Nanobody variants against a DUF4142 domain-containing protein

The target was a DUF4142 domain-containing protein from Verrucomicrobiota.

Target sequence: MKLTRLLPAALLALTPILATAANPAPASCCGQMPAGTMTCPAFAQKIAMVDLLEIQLGKVAQTNASLPATKKFGAYMVASHTEINARLAKVAAECGIPLPTQLDAPSQATLQKLSALKGPAFDKTYIPAMVAGHTQVLAMVKSFASTCPNPQMKKFAEKITPILAKHLSAAQKVQAQMQKDGLLP

Starting nanobody: QVKLEESGGGSVQTGGSLRLTCAASGRTISTYDMGWFRQAPGKEREFVSGISWYLGDTGYADSVKGRFTISRDNAKNTVDLQMNSLKPEDTAIYYCAARKGGDWTRDEEEYSYWGQGTQVTVSS

Predicted structure:
């Protein structure tokens, strides 16, 4: 049975996640944040969700993609987001922020959609989604880094900014080659 | 388990060249970031050069830029350090290191596997 749901792609994971966590993180982590800014718990939980999804999608890409470049990009996502998530876990623990260990419903739906694709259909969906998702996450991380008063969380955000920029550049390079080869518009 | 073994060290005069090779065994290094570090007598170990597995991006300490070149050969499971225009201050034990990640780093603590080191001596 095909998954034809209208659920947003997980790489549009900048959609507001309903704060379903039972308790807010201790106030000492990001204390008082300017109005309208993302809190430290929300940021950490969002990055953890991105990491979980990117790792699982990257594993799927290694088996389901048709292009060697897409498979290699998937392996890169697994290695890099595993490292990002490990760094995040250290900072979150210092702040008493619980992190998700399983995909939320929208991310699970995205994983199921992409897992059902094989060959060129996988590449044509995965790579544009990687470009769009990393564009949005990179912007979010830069904005958070500029406003977060907590030194450890700010340092984490600043450290992953160039890493995510490299991810975006790598995805854009694969997308550009696919466009040149007539596989994408 | 990755096991690393350096070779190619030795004595050379100022201005000379050496090529160090790090041979890996136990696993392929095709998805490992690799680094060279060095330790002169009485000094802390310092970063020399690194190479990422994904894009092959390289990095160098300022003291060796333009003189040293890191390269990898995944088919031979090796990483090389070509060292040209050697100076007495390049005298050190040189170590190969590997990490599982997405990029090389200057931070030695981020490397999980290390070779035994090979001596490079540059005389006047």
């Amino acid at each position: 049975m095909k998954l034809t749901r209208l659920l947003p792609a997980a790489l549009l994971a900048l959609t507001p996640i309903l704060a379903t966590a039972a308790n807010p993180a201790p106030a000492s982590c990001c204390g008082q944040m300017p109005a309208g800014t993302m809190t430290c718990p929300a940021f950490a939980q969002k990055i953890a969700m991105v990491d979980l999804l990117e790792i699982q999608l990257g594993k799927v890409a290694q088996t389901n993609a048709s292009l060697p470049a897409t498979k290699k990009f998937g392996a890169y996502m697994v290695a890099s987001h595993t490292e990002i998530n490990a760094r995040l876990a250290k900072v979150a623990a210092e702040c008493g922020i619980p992190l998700p260990t399983q995909l939320d419903a929208p991310s699970q739906a995205t994983l199921q959609k992409l897992s059902a694709l094989k060959g060129p259909a996988f590449d044509k969906t995965y790579i544009p989604a990687m470009v769009a998702g990393h564009t949005q996450v990179l912007a979010m991380v830069k904005s958070f880094a500029s406003t977060c008063p907590n030194p450890q969380m700010k340092k984490f955000a600043e450290k992953i900014t160039p890493i995510l920029a490299k991810h975006l550049s790598a995805a854009q390079k694969v997308q550009a080659q696919m466009q040149k080869d007539g596989l994408l518009p | 388990q990755v096991k690393l073994e350096e070779s190619g060290g030795g004595s050379v005069q100022t201005g000379g060249s050496l090529r160090l090779t790090c041979a890996a065994s136990g696993r392929t290094i095709s998805t490992y970031d690799m680094g060279w570090f060095r330790q002169a007598p009485g000094k802390e170990r310092e970063f020399v050069s690194g190479i990422s597995w994904y894009l092959g991006d390289t990095g160098y300490a300022d003291s060796v830029k333009g003189r040293f070149t890191i390269s990898r050969d995944n088919a031979k499971n090796t990483v090389d350090l070509q060292m040209n225009s050697l100076k007495p201050e390049d005298t050190a034990i040189y170590y190969c290191a590997a990490r599982k990640g997405g990029d090389w780093t200057r931070d030695e603590e981020e490397y999980s596997y290390w070779g035994q080191g090979t001596q490079v001596t540059v005389s006047s």

The site lay on the target's helices, where Ala75, Tyr76 and Ala79 offered an uncharged surface alongside acidic Glu83 and basic Lys72, Arg87, Lys159 and Lys166. The starting binder met it through CDR2 and CDR3. Numbering runs sequentially along each chain, not by an antibody scheme. However plausible, all structures and binding effects described here were computed rather than measured.

Variant 1. With glutamate 110 to tryptophan in CDR3, the binder was predicted to rank far above the starting design. The glutamate had sat near the like charge of target Glu83, whereas the tryptophan lay against target Glu83, Arg87, Lys159, Ile160 and Ile163. Covering this patch with a broad ring probably helped. Binder Asp103 also gained a hydrogen bond to target Tyr76, and binder Trp104 a backbone hydrogen bond to target Lys166, although binder Asp57 lost its salt bridge to that lysine. This variant became the baseline.

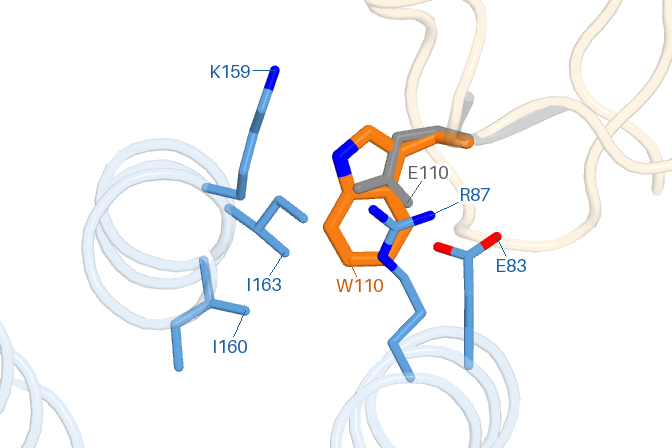
Glutamate 110 to tryptophan near target Glu83, Arg87, Lys159, Ile160 and Ile163, with the old binder laid onto the new pose (old side chain gray, new one orange, target blue). In every panel, a dashed line is a polar contact in that particular model; the text follows the consensus of the predictions, so the two can differ.

Variant 2. Tried leucine 55 to phenylalanine in CDR2, with glycine 101 to arginine and aspartate 107 to serine in CDR3; binding dropped sharply, per model. No reliable pose emerged. Serine could not keep the aspartate's salt bridge to target Lys159, and arginine added bulk near target Tyr76, Ser80 and Glu83, but the swaps' effects could not be separated.

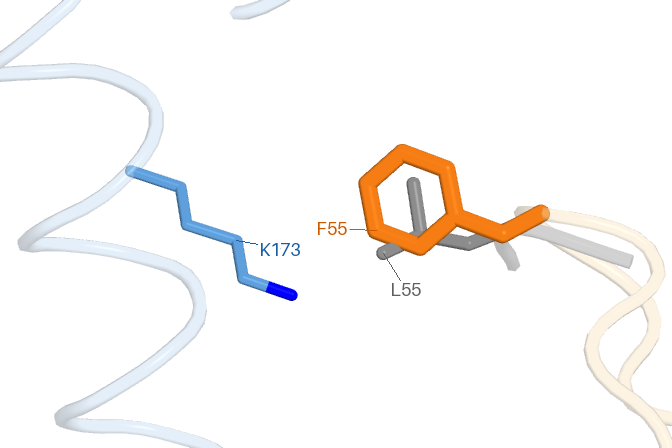
Leucine 55 to phenylalanine beside target Lys173, overlaid on the baseline pose.

Variant 3. Entry for glycine 101 to glutamate alone; relative to the baseline, predicted binding deteriorated greatly. The glycine had only grazed target Tyr76, Ser80 and Glu83, yet the variant could not be placed with confidence. The loop may have needed glycine's small size or backbone freedom.

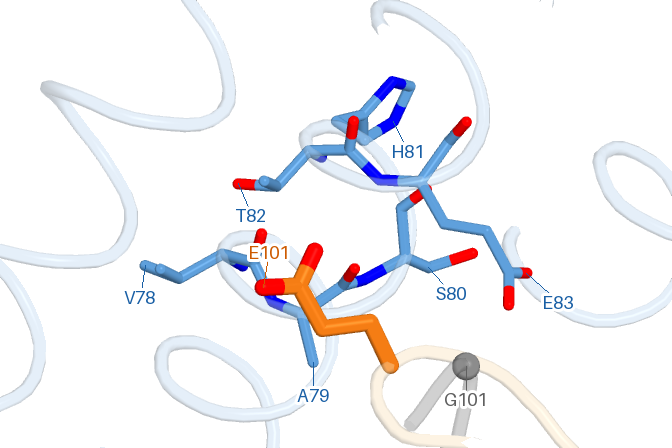
Glycine 101 to glutamate beside target Val78 through Glu83, overlaid on the baseline pose.

Variant 4. With tryptophan 110 to asparagine, the binder ranked below the baseline in predicted binding. The small amide only brushed target Glu83 and Arg87 and gave up the ring's packing, a likely cause of the decline. The backbone hydrogen bond from binder Trp104 to target Lys166 also disappeared. Tryptophan stayed.

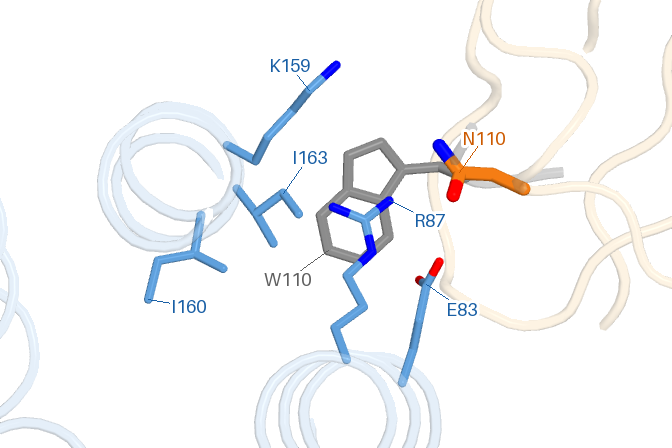
Tryptophan 110 to asparagine among target Glu83, Arg87, Lys159, Ile160 and Ile163.

Variant 5. Tried aspartate 103 to methionine in CDR3; binding held about steady, per model. Methionine lost the hydrogen bond to target Tyr76 but still rested against that ring and target Lys166, suggesting that packing sufficed in this pose. The baseline kept aspartate.

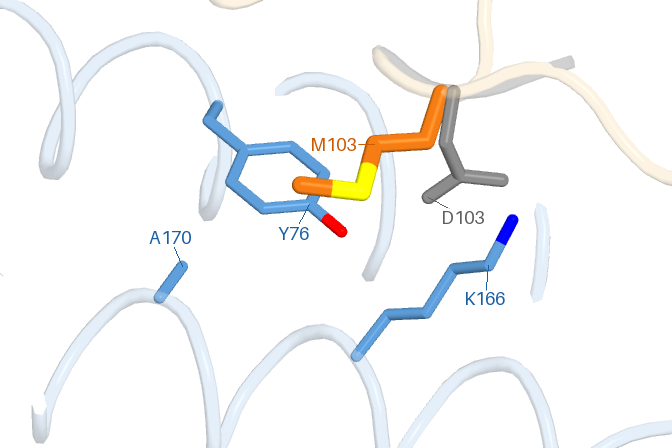
Aspartate 103 to methionine near target Tyr76, Lys166 and Ala170.

Variant 6. Entry for aspartate 33 to asparagine in CDR1, tryptophan 53 to lysine in CDR2 and tryptophan 110 to aspartate in CDR3; relative to the baseline, predicted binding improved. Binder Asp110 replaced ring packing with salt bridges to target Arg87 and Lys159. Binder position 53 lost its hold on target Ala75 and Tyr76, while position 33 made no lasting contact before or after. The pose shifted: binder Tyr54 left target Lys72 and Phe73 for Ala75 and Ala79, and binder Leu55 settled against target Tyr76. The charge pairing plausibly helped, but no swap was isolated. All three entered the new baseline.

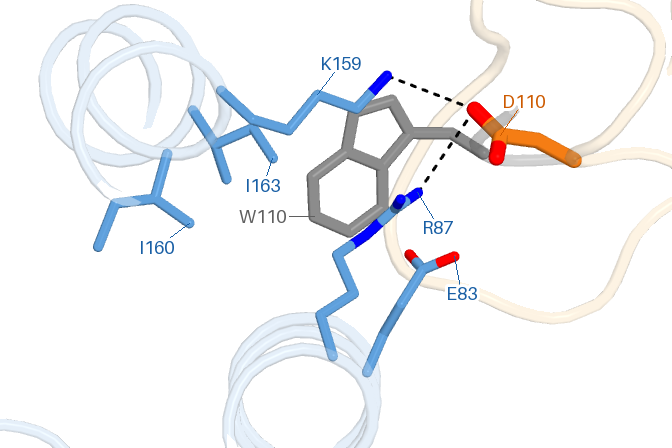
Tryptophan 110 to aspartate among target Glu83, Arg87, Lys159, Ile160 and Ile163.

Variant 7. With leucine 55 to isoleucine, the binder was expected to rank above the baseline. Leucine had touched target Tyr76 and Ala170, and isoleucine kept only Tyr76. In CDR3, binder Gly102 gained a backbone hydrogen bond to target Glu83, and binder Asp103 gained packing and a hydrogen bond with target Tyr76. Target Lys166 lost packing from binder Asp103 and an on-and-off salt bridge from binder Asp57. Isoleucine branches closer to the backbone and may have helped by reseating the loops. It was carried forward.

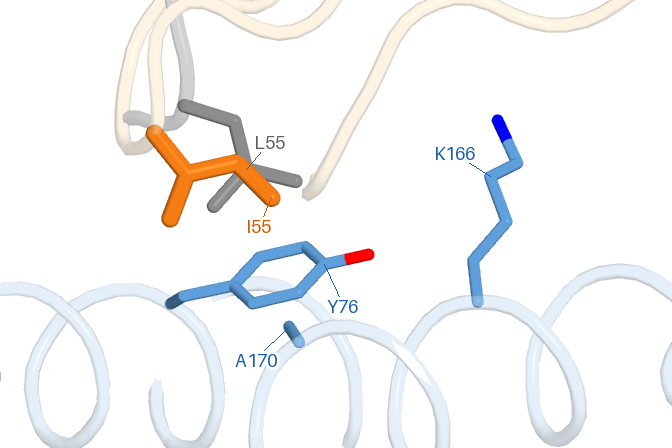
Leucine 55 to isoleucine near target Tyr76, Lys166 and Ala170.

Variant 8. Tried aspartate 110 to glutamine; modelled binding fell steeply. The neutral amide forfeited the salt bridges to target Arg87 and Lys159 and scarcely reached the arginine. Binder Trp104 also lost its backbone hydrogen bond to target Lys166. Like asparagine earlier, glutamine apparently offered neither charge pairing nor broad packing.

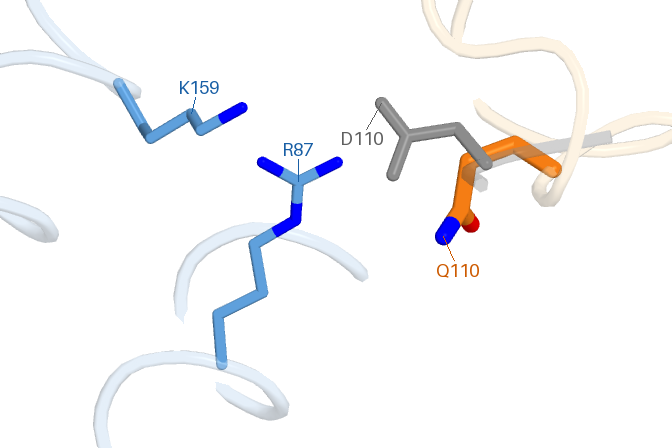
Aspartate 110 to glutamine beside target Arg87 and Lys159.

Variant 9. Entry for glycine 102 to leucine in CDR3; against the baseline, computed binding deteriorated severely. The glycine backbone had hydrogen-bonded to target Glu83, and the variant had no dependable pose. Such a close approach to the helix probably left no room for leucine.

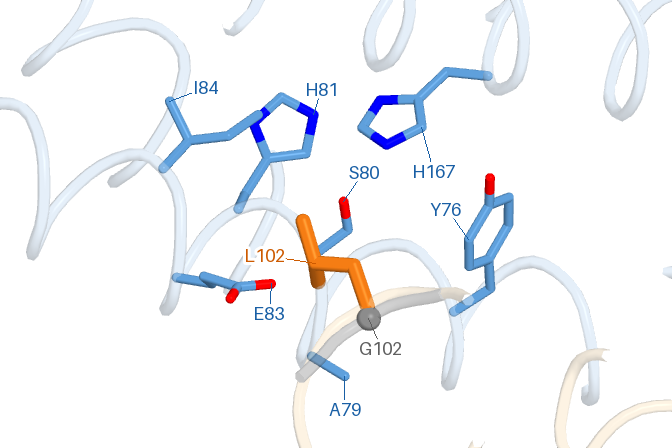
Glycine 102 to leucine near target Tyr76, Ser80, Glu83 and His167, overlaid on the baseline pose.

Variant 10. With arginine 99 to proline, glycine 101 to aspartate and aspartate 110 to serine, all in CDR3, the binder was predicted to rank far below the baseline. Its placement was uncertain. The swaps removed the side chains that had bridged to target Glu83, Arg87 and Lys159 and may have stiffened the loop, so any of them could have contributed.

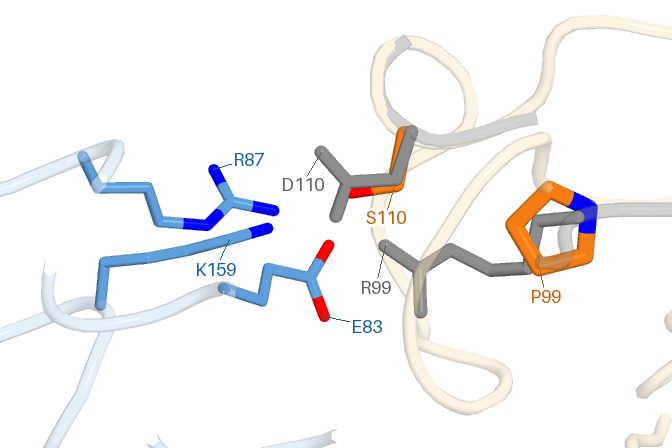
Aspartate 110 to serine and arginine 99 to proline near target Glu83, Arg87 and Lys159, overlaid on the baseline pose.

Variant 11. Tried aspartate 103 to glutamine, aspartate 107 to arginine and aspartate 110 to alanine; binding dropped heavily, per model. These aspartates had paired with target Lys166, Lys159 and Arg87, and no convincing pose remained. Stripping negative charge and adding an arginine probably made CDR3 a poor match for that basic surface.

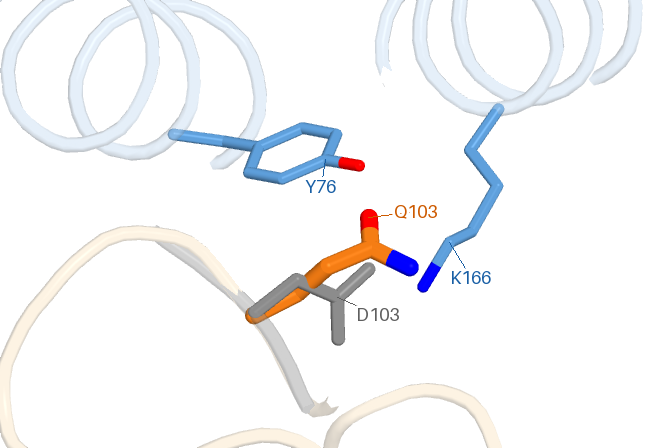
Aspartate 103 to glutamine beside target Tyr76 and Lys166, overlaid on the baseline pose.

Variant 12. Entry for tyrosine 54 to lysine, isoleucine 55 to arginine and aspartate 57 to glycine in CDR2; predicted binding fell far below the baseline. Binder Tyr54 had covered target Ala75, Tyr76 and Ala79, with binder Ile55 also on Tyr76, while binder Asp57 had no stable partner. The variant gave no trustworthy pose. Positive charges likely suited this largely nonpolar patch poorly, though no swap was tested alone.

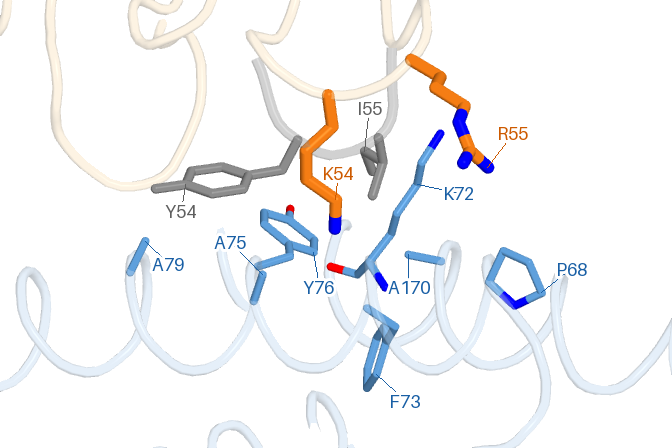
Tyrosine 54 to lysine and isoleucine 55 to arginine near target Lys72, Ala75, Tyr76 and Ala79, overlaid on the baseline pose.

Variant 13. With glycine 101 to lysine, the binder was expected to rank far below the baseline. Glycine had skimmed target Ala79 and Glu83. Despite its opposite charge, lysine formed no salt bridge to Glu83 and only brushed it. Binder Ile55 gained contact with target Lys72, but binder Gly102 lost its backbone hydrogen bond to target Glu83, which probably mattered more.

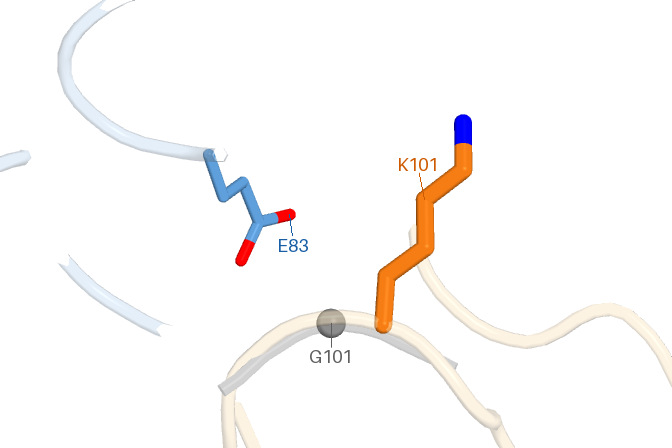
Glycine 101 to lysine beside target Glu83.

Variant 14. Tried glycine 101 to valine; binding dropped sharply, per model. Valine made only glancing contact with target Glu83, and the backbone bond from binder Gly102 was again missing. That a neutral side chain did this too pointed to size or backbone shape.

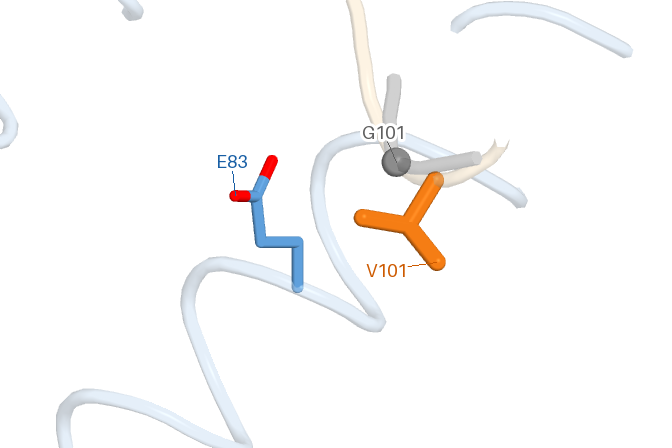
Glycine 101 to valine beside target Glu83.

Variant 15. Entry for aspartate 57 to isoleucine, aspartate 103 to isoleucine and aspartate 107 to serine; relative to the baseline, predicted binding deteriorated greatly. The pose could not be settled. Binder Asp57 had lacked a steady contact, so the likelier costs were the salt bridges from binder Asp103 and Asp107 to target Lys166 and Lys159, and the hydrogen bond to target Tyr76.

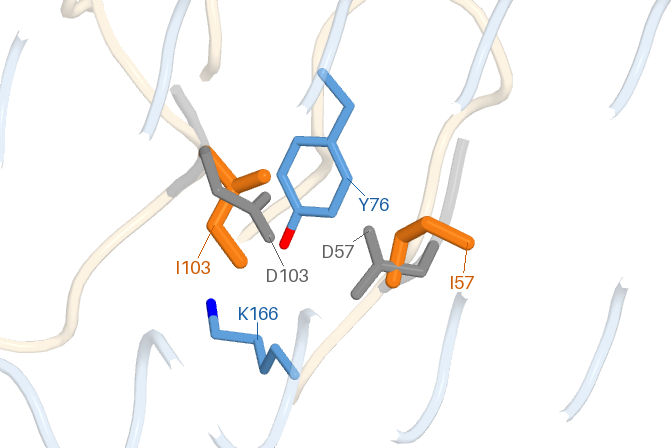
Aspartates 103 and 57 to isoleucine near target Tyr76 and Lys166, overlaid on the baseline pose.

Variant 16. With glycine 101 to glutamate, now on the updated baseline, the binder ranked far lower in predicted binding. Glutamate hardly touched target Glu83, and binder Gly102 lost its backbone bond there. Repulsion alone seemed an unlikely explanation, since lysine and valine had broken the same bond.

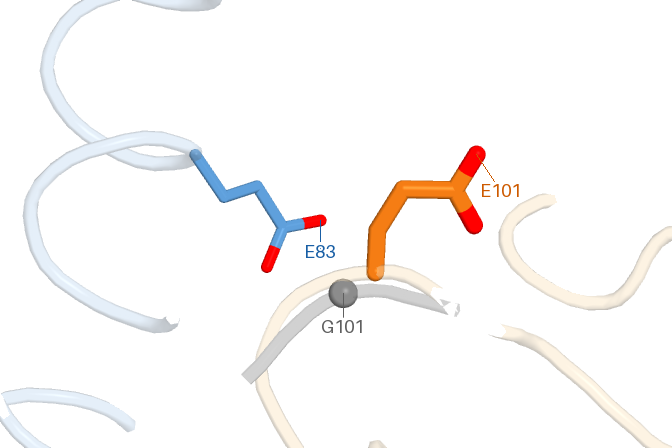
Glycine 101 to glutamate beside target Glu83.

Variant 17. Tried arginine 99 to asparagine; modelled binding fell steeply. Arginine had formed a salt bridge with target Glu83 while sitting near the like charge of target Arg87, and the shorter asparagine held no lasting contact. The bridge apparently outweighed the repulsion.

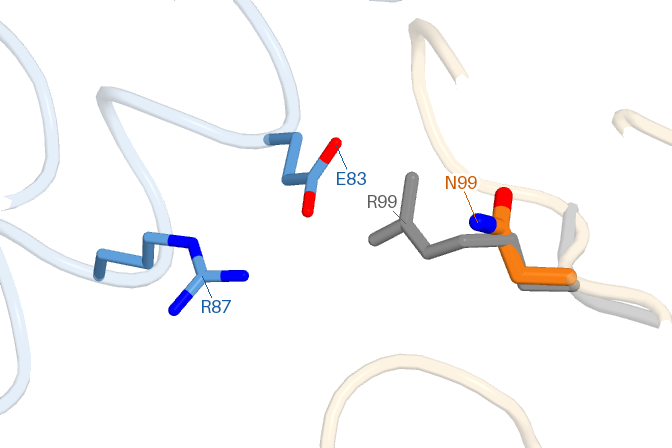
Arginine 99 to asparagine near target Glu83 and Arg87.

The best design was variant 7, which had a confidently modelled interface and was predicted to bind far better than the start. Its net swaps were aspartate 33 to asparagine, tryptophan 53 to lysine, leucine 55 to isoleucine and glutamate 110 to aspartate.

Final nanobody: QVKLEESGGGSVQTGGSLRLTCAASGRTISTYNMGWFRQAPGKEREFVSGISKYIGDTGYADSVKGRFTISRDNAKNTVDLQMNSLKPEDTAIYYCAARKGGDWTRDEEDYSYWGQGTQVTVSS

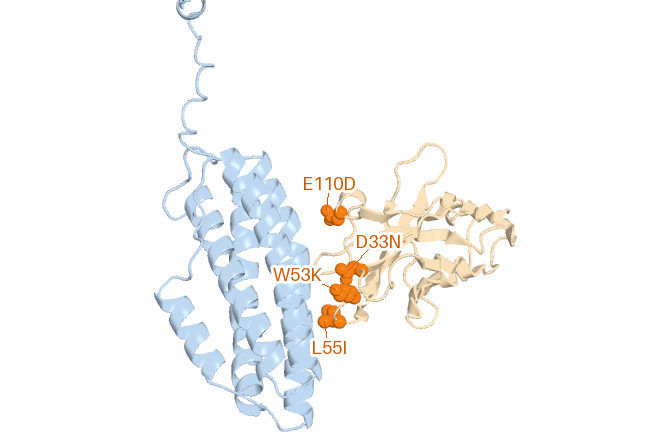
The whole final complex, with the target pale blue, the binder pale orange and the side chains that differ from the start as orange spheres.

Against this target, the predictions favored nonpolar packing from CDR2, with binder Tyr54 on target Ala75, Tyr76 and Ala79 and binder Ile55 on Tyr76. In CDR3 they favored matched charges: binder Arg99 with target Glu83, binder Asp103 with target Lys166, binder Asp107 with target Lys159, and binder Asp110 with target Arg87 and Lys159. Backbone hydrogen bonds from binder Gly102 and Trp104 to target Glu83 and Lys166, respectively, completed the interface. In the earlier pose, binder position 103 tolerated methionine, and tryptophan served far better than glutamate at 110, so negative charge there seemed useful only when it met its partners.

The predictions disfavored replacing the binder's Gly101 or Gly102 and putting neutral amides at 99 or 110. On the evidence of combined swaps only, they also disfavored basic residues at binder positions 54 and 55 and the removal of several CDR3 aspartates at once.